Mutating a minibinder against a MarR family regulator

The target was a MarR family transcriptional regulator from Alphaproteobacteria, possibly just one domain of it.

Target sequence: MDNDKNNQPSKLNDPTLFTFFNEIGIIDQLARTAFERVLPKGLTVPQFSVLNHFVRLGGPRTPAQLANSFQVSRATMTNTLKRLDDAGFIVAERDPNDGRSKKIDITQSGRDIREVAVGSLMPLLAEMSTRFDLSAIATLIPTLQAVRIELDNSRELAGEVAARQKDQ

Starting minibinder: SEAEAAAIVDRIKSSDEFDELVETFVDTYRARHGDDAAGDDAAFRARLRKIITFMAQVIVYLDGGDQDDYLDLLKRYVRAYLDSQ

Folding the sequences together gives this model.
């Protein structure tokens, strides 16, 4: 194993998994900041995402279903839905089959602001499309999806590890 | 579906309306910024086709493939992009 190839220094700088999660977190924050600068005043990325969910997939939905779809806490989703409801973009009605739950659906005003939001985002997205290697990004999507599925299937893992640590 | 979305985008890209949209953008851009602003015509048009194709992909994806007026939506969003230039 002694040749010119073996003179290269080792690239053991960061754990791959730690670097991966750190980059995702930074990219998510940077993207949210950029999008919220151009979105209609007062509309956040989570709010837009909920409205977009209803346009794409239809309603009605419960807060629990939405929290699960977006992989956020029930409390986080409840806060997002409250802001949307206060703005008139959704309606919440008591579920006749379960008096403790609500059925959420988008209003026409919600559909209208979602269309305005898409129009506000489109110039920014178009500029990004000229600066990113979209083909390279596309090759990453299956890997990102596989990681998401594994995290979703392993929700109890952190609790299991924490329990083992207390036994030490 | 992803296959249905791709088919819709391909139909939009192949349409005469798409070609007209590209030329309208070029004409409007030059009227605003001068004849030399776009640089090489072939390179500018090629870049613009990629941008407008990307917009079509976003529109079809975000809408879930259920609209019949994608060209009208695309025209509005291409105008918004032009106005930002």
């Amino acid at each position: 194993m002694d040749n010119d190839k073996n003179n290269q220094p080792s690239k053991l700088n960061d754990p791959t998994l730690f670097t991966f999660f750190n980059e995702i977190g930074i990219i998510d924050q940077l993207a949210r900041t950029a999008f919220e600068r151009v979105l209609p005043k007062g509309l956040t990325v989570p709010q837009f995402s909920v409205l977009n969910h209803f346009v794409r997939l239809g309603g009605p939905r419960t807060p629990a279903q939405l929290a699960n779809s977006f992989q956020v806490s029930r409390a986080t989703m409840t806060n997002t839905l409250k802001r949307l409801d206060d703005a008139g973009f959704i309606v919440a009605e008591r579920d006749p089959n379960d008096g403790r739950s609500k059925k959420i659906d988008i209003t026409q005003s919600g559909r209208d602001i979602r269309e305005v939001a898409v129009g506000s985002l489109m110039p920014l997205l178009a500029e990004m499309s000229t600066r990113f290697d979209l083909s390279a990004i596309a090759t990453l999507i299956p890997t990102l999806q596989a990681v998401r599925i594994e995290l979703d299937n392993s929700r109890e893992l952190a609790g299991e590890v924490a329990a083992r640590q207390k036994d030490q | 579906s992803e296959a249905e979305a791709a088919a819709i985008v391909d139909r939009i890209k192949s349409s005469d309306e798409f070609d007209e949209l590209v030329e309208t953008f070029v004409d409007t851009y030059r009227a605003r910024h001068g004849d030399d602003a776009a640089g090489d015509d072939a390179a500018f048009r090629a870049r613009l086709r990629k941008i407008i194709t990307f917009m079509a992909q976003v529109i079809v994806y975000l809408d879930g493939g259920d609209q019949d007026d994608y060209l009208d939506l695309l025209k509005r969003y291409v105008r918004a992009y032009l106005d930002s230039q």

Every structure and every shift in binding described here came from computation, with nothing measured at the bench.

The first round made R47H in the binder's third helix, where the arginine had no consistent contact with the target. The mutation was expected to hurt binding, and the starting sequence remained the working design. The histidine did rest against target T130, so the contacts do not explain the loss.

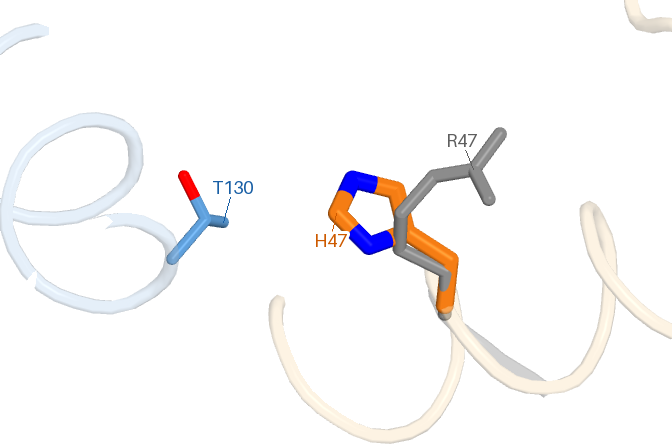
R47H beside target T130, with the old side chain in gray, the new one in orange and target residues in blue. Throughout, dashed lines are the polar contacts of just the one model drawn; the discussion ignores those that don't recur across predictions.

Round two paired I51V with M55I, also in helix 3. Binder I51 had leaned on target T130, and M55 on target M122. Together they were expected to help, and the variant became the working design. V51 now met target A126 instead, while I55 touched both M122 and A126. A branched, less flexible side chain may have suited this nonpolar patch better than methionine, though neither mutation was tested alone.

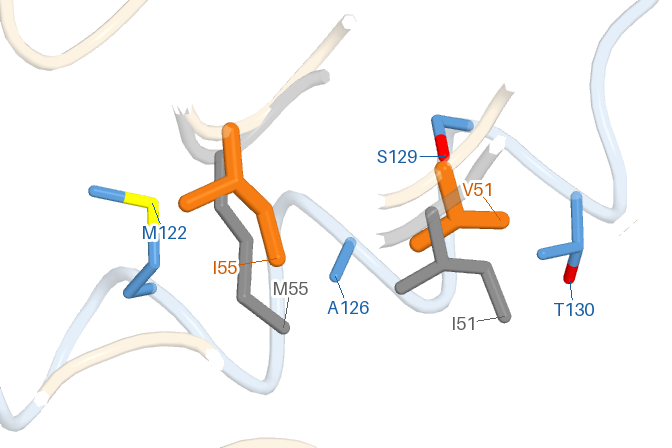
I51V and M55I with target M122, A126, S129 and T130.

Round three combined F54Y in helix 3 with Y81N and S84M in helix 4. F54 had covered target L125, A126 and S129, Y81 had lain against target P123 and A126, and S84 had touched P123. The set was expected to hurt badly and was dropped. No reliable bound arrangement emerged, leaving no new contacts to inspect. Adding a hydroxyl to one ring and replacing another with a small amide may have spoiled the nonpolar fit, but the blame cannot be divided.

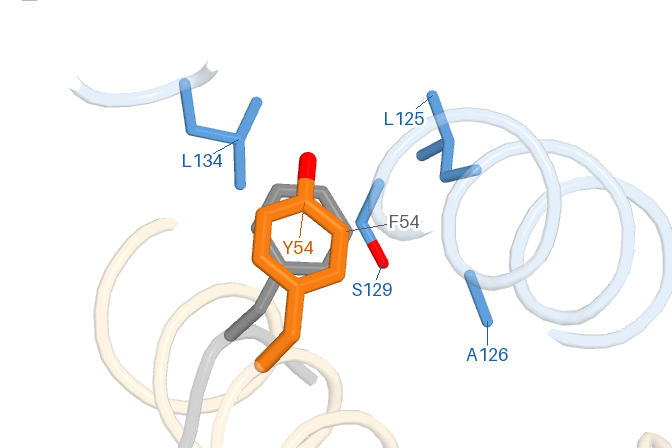
F54Y with target L125, A126, S129 and L134.

Next came I55V, which trimmed one carbon from the isoleucine contacting target M122 and A126. Small as it was, this mutation was expected to hurt a great deal, so I55 stayed. The valine still reached M122 but lost A126, and a new contact between binder Y81 and target E127 did not compensate. Valine is branched too, so reach probably mattered here as well as shape.

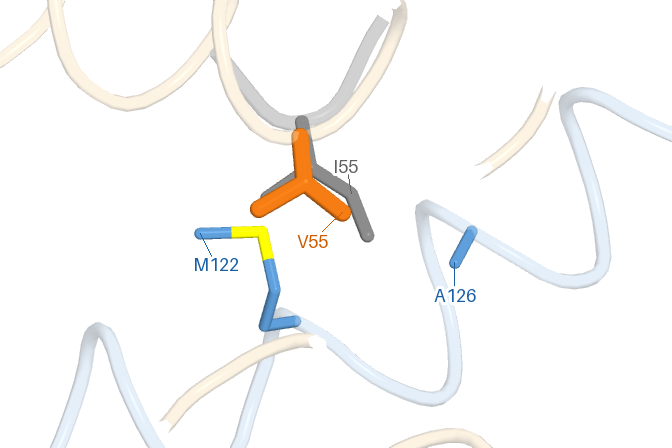
I55V with target M122 and A126.

Round five tried D63Y in helix 3, where the aspartate had only grazed target V55, R56 and R114. The tyrosine was expected to help and was carried forward. It lay against target E115 and formed a hydrogen bond with it. The gain plausibly came from exchanging a short, poorly engaged acid for a broad ring with a hydrogen bond donor, while also removing negative charge near a glutamate.

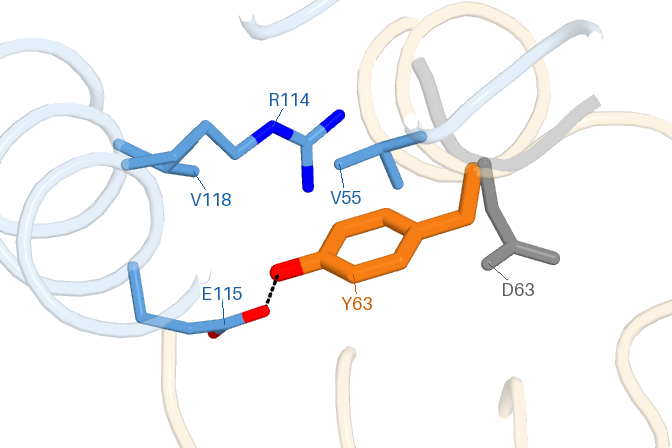
D63Y with target V55, R114, E115 and V118.

In round six, R76Y and Y77F changed neighbors in helix 4. R76 had formed a salt bridge with target E115. Y77, at this stage, had hydrogen bonded to the same glutamate while covering target V118, G119 and M122. The pair was expected to hurt and was set aside. F77 kept the three packing contacts, but Y76 found no lasting partner, and binder Y61 stopped packing against target R56. Losing both polar links to E115 was a likely cause, with each one's share unknown.

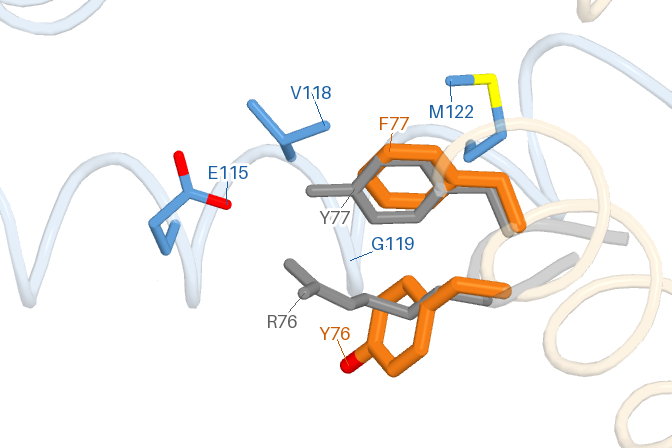
R76Y and Y77F with target E115, V118, G119 and M122.

Round seven moved to helix 1 for A5E, at an alanine with no regular target contact. This was expected to make little difference, and the working design stood. The glutamate only brushed target R56. Opposite charges attract, but so fleeting an encounter probably offered little.

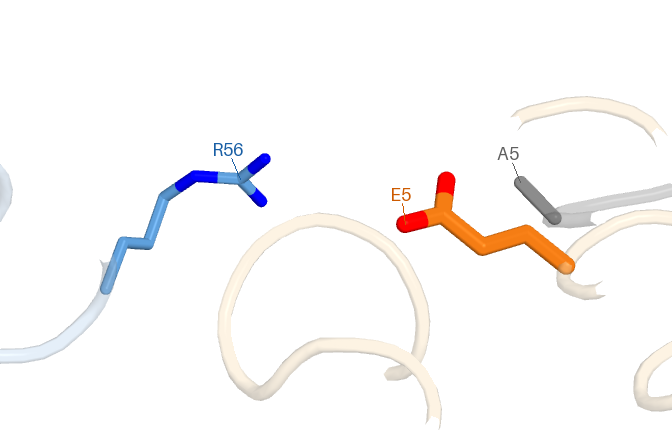
A5E with target R56.

V58L, in round eight, lengthened a helix 3 side chain that had rested on target M122. It was expected neither to help nor to hurt appreciably, and the valine stayed. Leucine reached target L125 as well as M122, and binder Y81 gained packing and a hydrogen bond with target E127, while binder V51 lost target A126. The site apparently had room for the extra carbon, though the gains and the loss may have canceled.

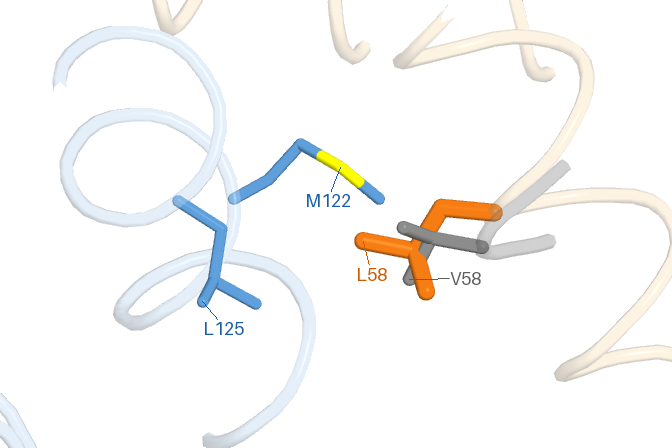
V58L with target M122 and L125.

Round nine removed a hydroxyl from helix 3 with Y61F. The tyrosine had packed against target R56 and made a backbone hydrogen bond to it. Predicted binding was essentially unchanged, and Y61 was retained. Phenylalanine preserved both interactions, which suggested that the hydroxyl was dispensable.

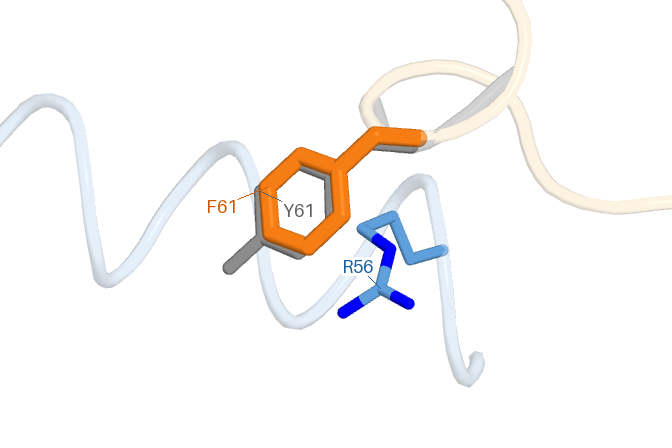
Y61F with target R56.

Round ten joined I59F in helix 3 to Y81D in helix 4. I59 had scarcely met target M122, and Y81 had been resting on target A126. A large loss was expected, and neither mutation was kept. The binder could not be placed on the target with confidence. Aspartate would have traded a ring for a charge near target E127, and phenylalanine might have crowded position 59. This was the second poor result involving a small polar residue at 81, though both came with other mutations.

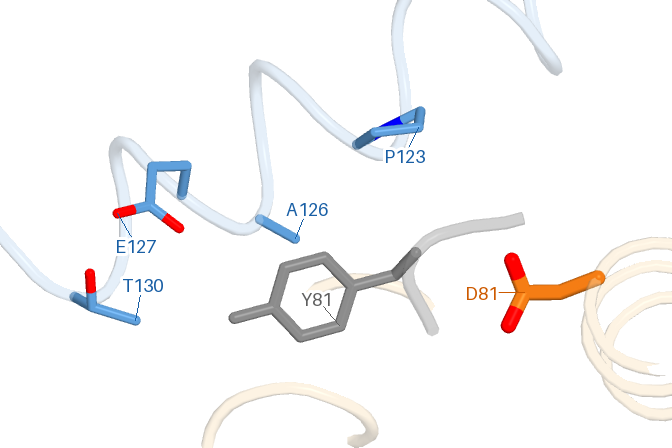
Y81D, laid onto the earlier design's pose, with target P123, A126, E127 and T130.

Round eleven introduced F54W along with Y77F. F54 had sat on target L125, A126 and S129, while Y77 had covered target V118, G119 and M122 and hydrogen bonded to E115. These mutations were expected to hurt severely and were discarded. Both new rings packed against the same residues as before, and only the hydrogen bond disappeared. Because Y77F had been part of a milder loss in round six, the bulky tryptophan was a reasonable suspect, but the contacts showed no clear fault in it.

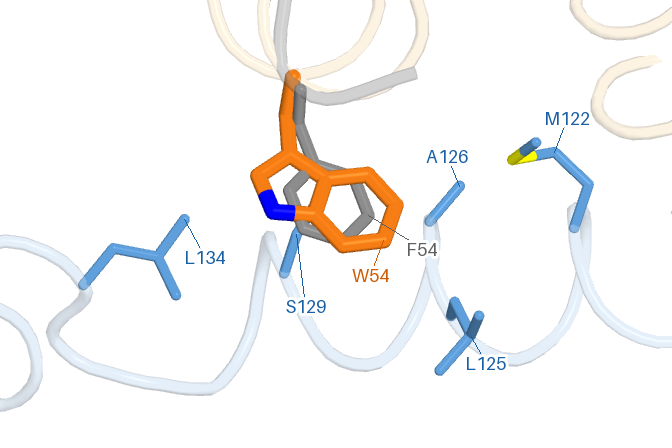
F54W with target M122, L125, A126, S129 and L134.

Round twelve brought together A5E, V58L and I59T. A5 had made no sustained contact, V58 had packed on target M122, and I59 had only skimmed that methionine. The combination was expected to help, and all three entered the working design. L58 spanned M122 and L125, T59 remained marginal, and E5 had no steady partner. Elsewhere, binder Y63 moved its packing from target E115 to target V55, binder A80 gained target P123, and binder V51 lost target A126. Since A5E and V58L had each been neutral alone, either the threonine or the combination mattered, perhaps by letting the helices settle differently.

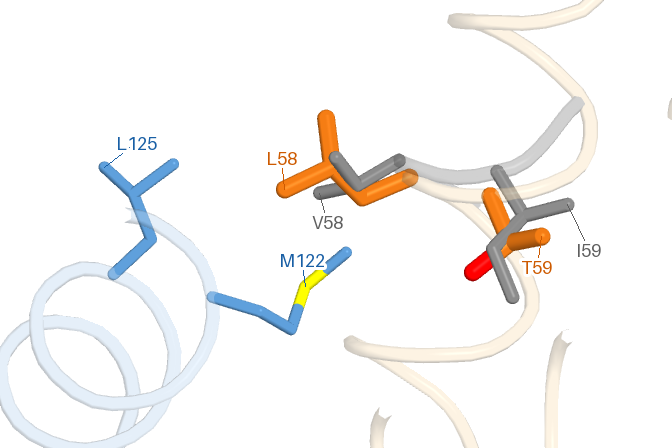
V58L and I59T with target M122 and L125.

In round thirteen, Y77I replaced the helix 4 ring lying across target V118, G119 and M122. It was expected to hurt sharply, so the tyrosine remained. Isoleucine held only M122. Binder Y63 also slid from target V55 back to E115, and binder A80 lost target P123. Glycine leaves a flat opening on a helix surface, which a broad ring probably covered better than a short, branched chain could.

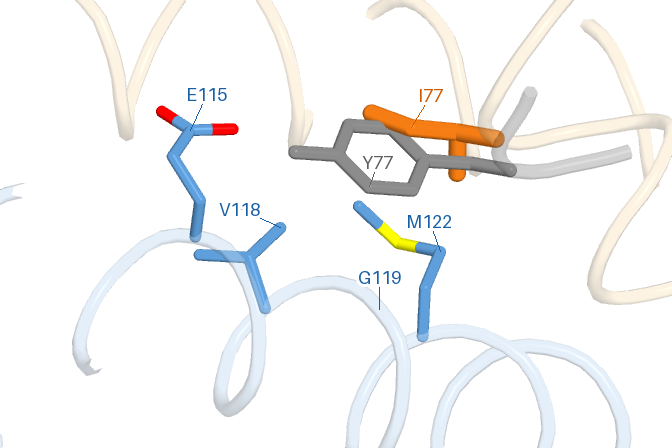
Y77I with target E115, V118, G119 and M122.

Round fourteen made Y61I and L62R in helix 3. Y61 had packed on target R56 and L62 on target V118, with backbone hydrogen bonds to target R56 and R114, respectively. The pair was expected to do serious harm to binding and was not adopted. No trustworthy complex was predicted. Putting a charge against nonpolar V118 and near another arginine could have been costly, as could losing the ring at 61.

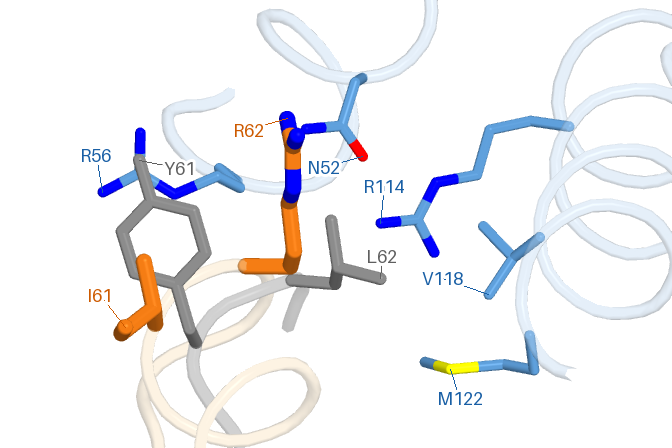
Y61I and L62R with target N52, R56, R114, V118 and M122.

Round fifteen combined Y61F, L62E and Y77H. The original residues had engaged target R56 through Y61, R114 and V118 through L62, and V118, G119 and M122 through Y77. This set was expected to hurt greatly, leaving the working design as it was. F61 and E62 kept the earlier contacts, E62 added a salt bridge with R114, and binder F54 gained target L134. However, H77 held only M122, and binder Y63 lost target V55. Y61F had been neutral earlier, so the likelier causes were a charge against V118, the smaller and more polar ring at 77, or both.

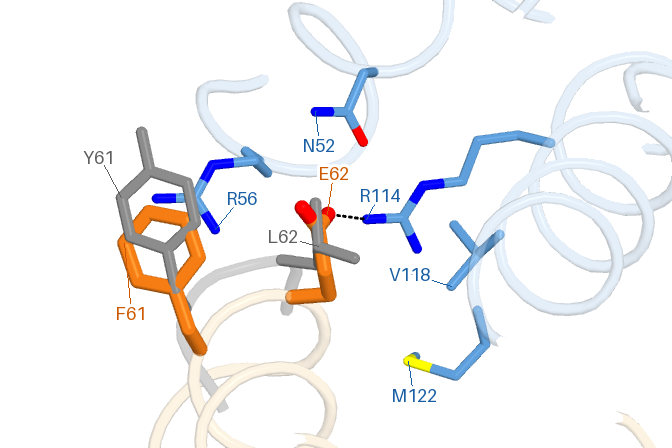
Y61F and L62E with target N52, R56, R114, V118 and M122.

The best design overall came from round twelve and carried A5E, I51V, M55I, V58L, I59T and D63Y. It had a confidently modelled interface and was expected to bind far better than the starting design.

Final sequence: SEAEEAAIVDRIKSSDEFDELVETFVDTYRARHGDDAAGDDAAFRARLRKVITFIAQLTVYLYGGDQDDYLDLLKRYVRAYLDSQ

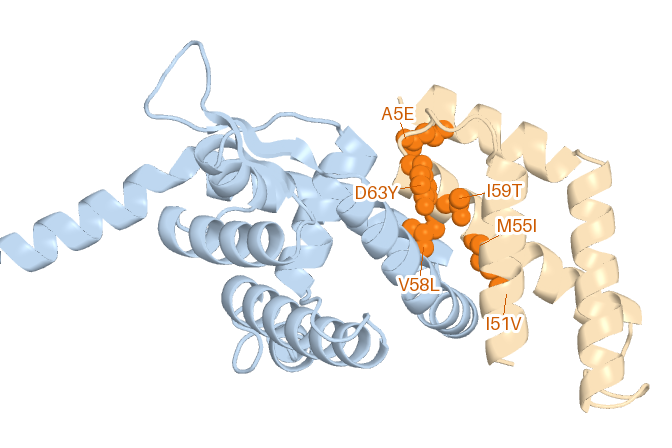
The whole final complex, with the target in pale blue, the binder in pale orange and side chains that differ from the start as orange spheres.

For this target, the predictions favored nonpolar coverage of the helical face from V118 to A126, centered on M122. On the binder, that meant phenylalanine at 54 over target L125, A126 and S129, isoleucine at 55 bridging M122 and A126, leucine or valine at 58, and leucine at 62 against V118. Helix 4 supplied tyrosine at 77 across V118, G119 and M122, and tyrosine at 81 over P123 and A126, with A80 and S84 also touching P123.

Around that patch, they favored either tyrosine or phenylalanine at binder position 61 against target R56, tyrosine at 63, and arginine at 76 paired with target E115. Backbone hydrogen bonds to target R56 and R114 and a hydrogen bond from binder Q85 to target E127 completed the rim.

The clearest things to avoid, by these predictions, were shortening binder I55 and replacing the ring at 77 with a branched side chain. Larger rings at 54, charges at 62, small polar residues at 81 and loss of R76 also looked unfavorable, although each was seen only alongside other mutations.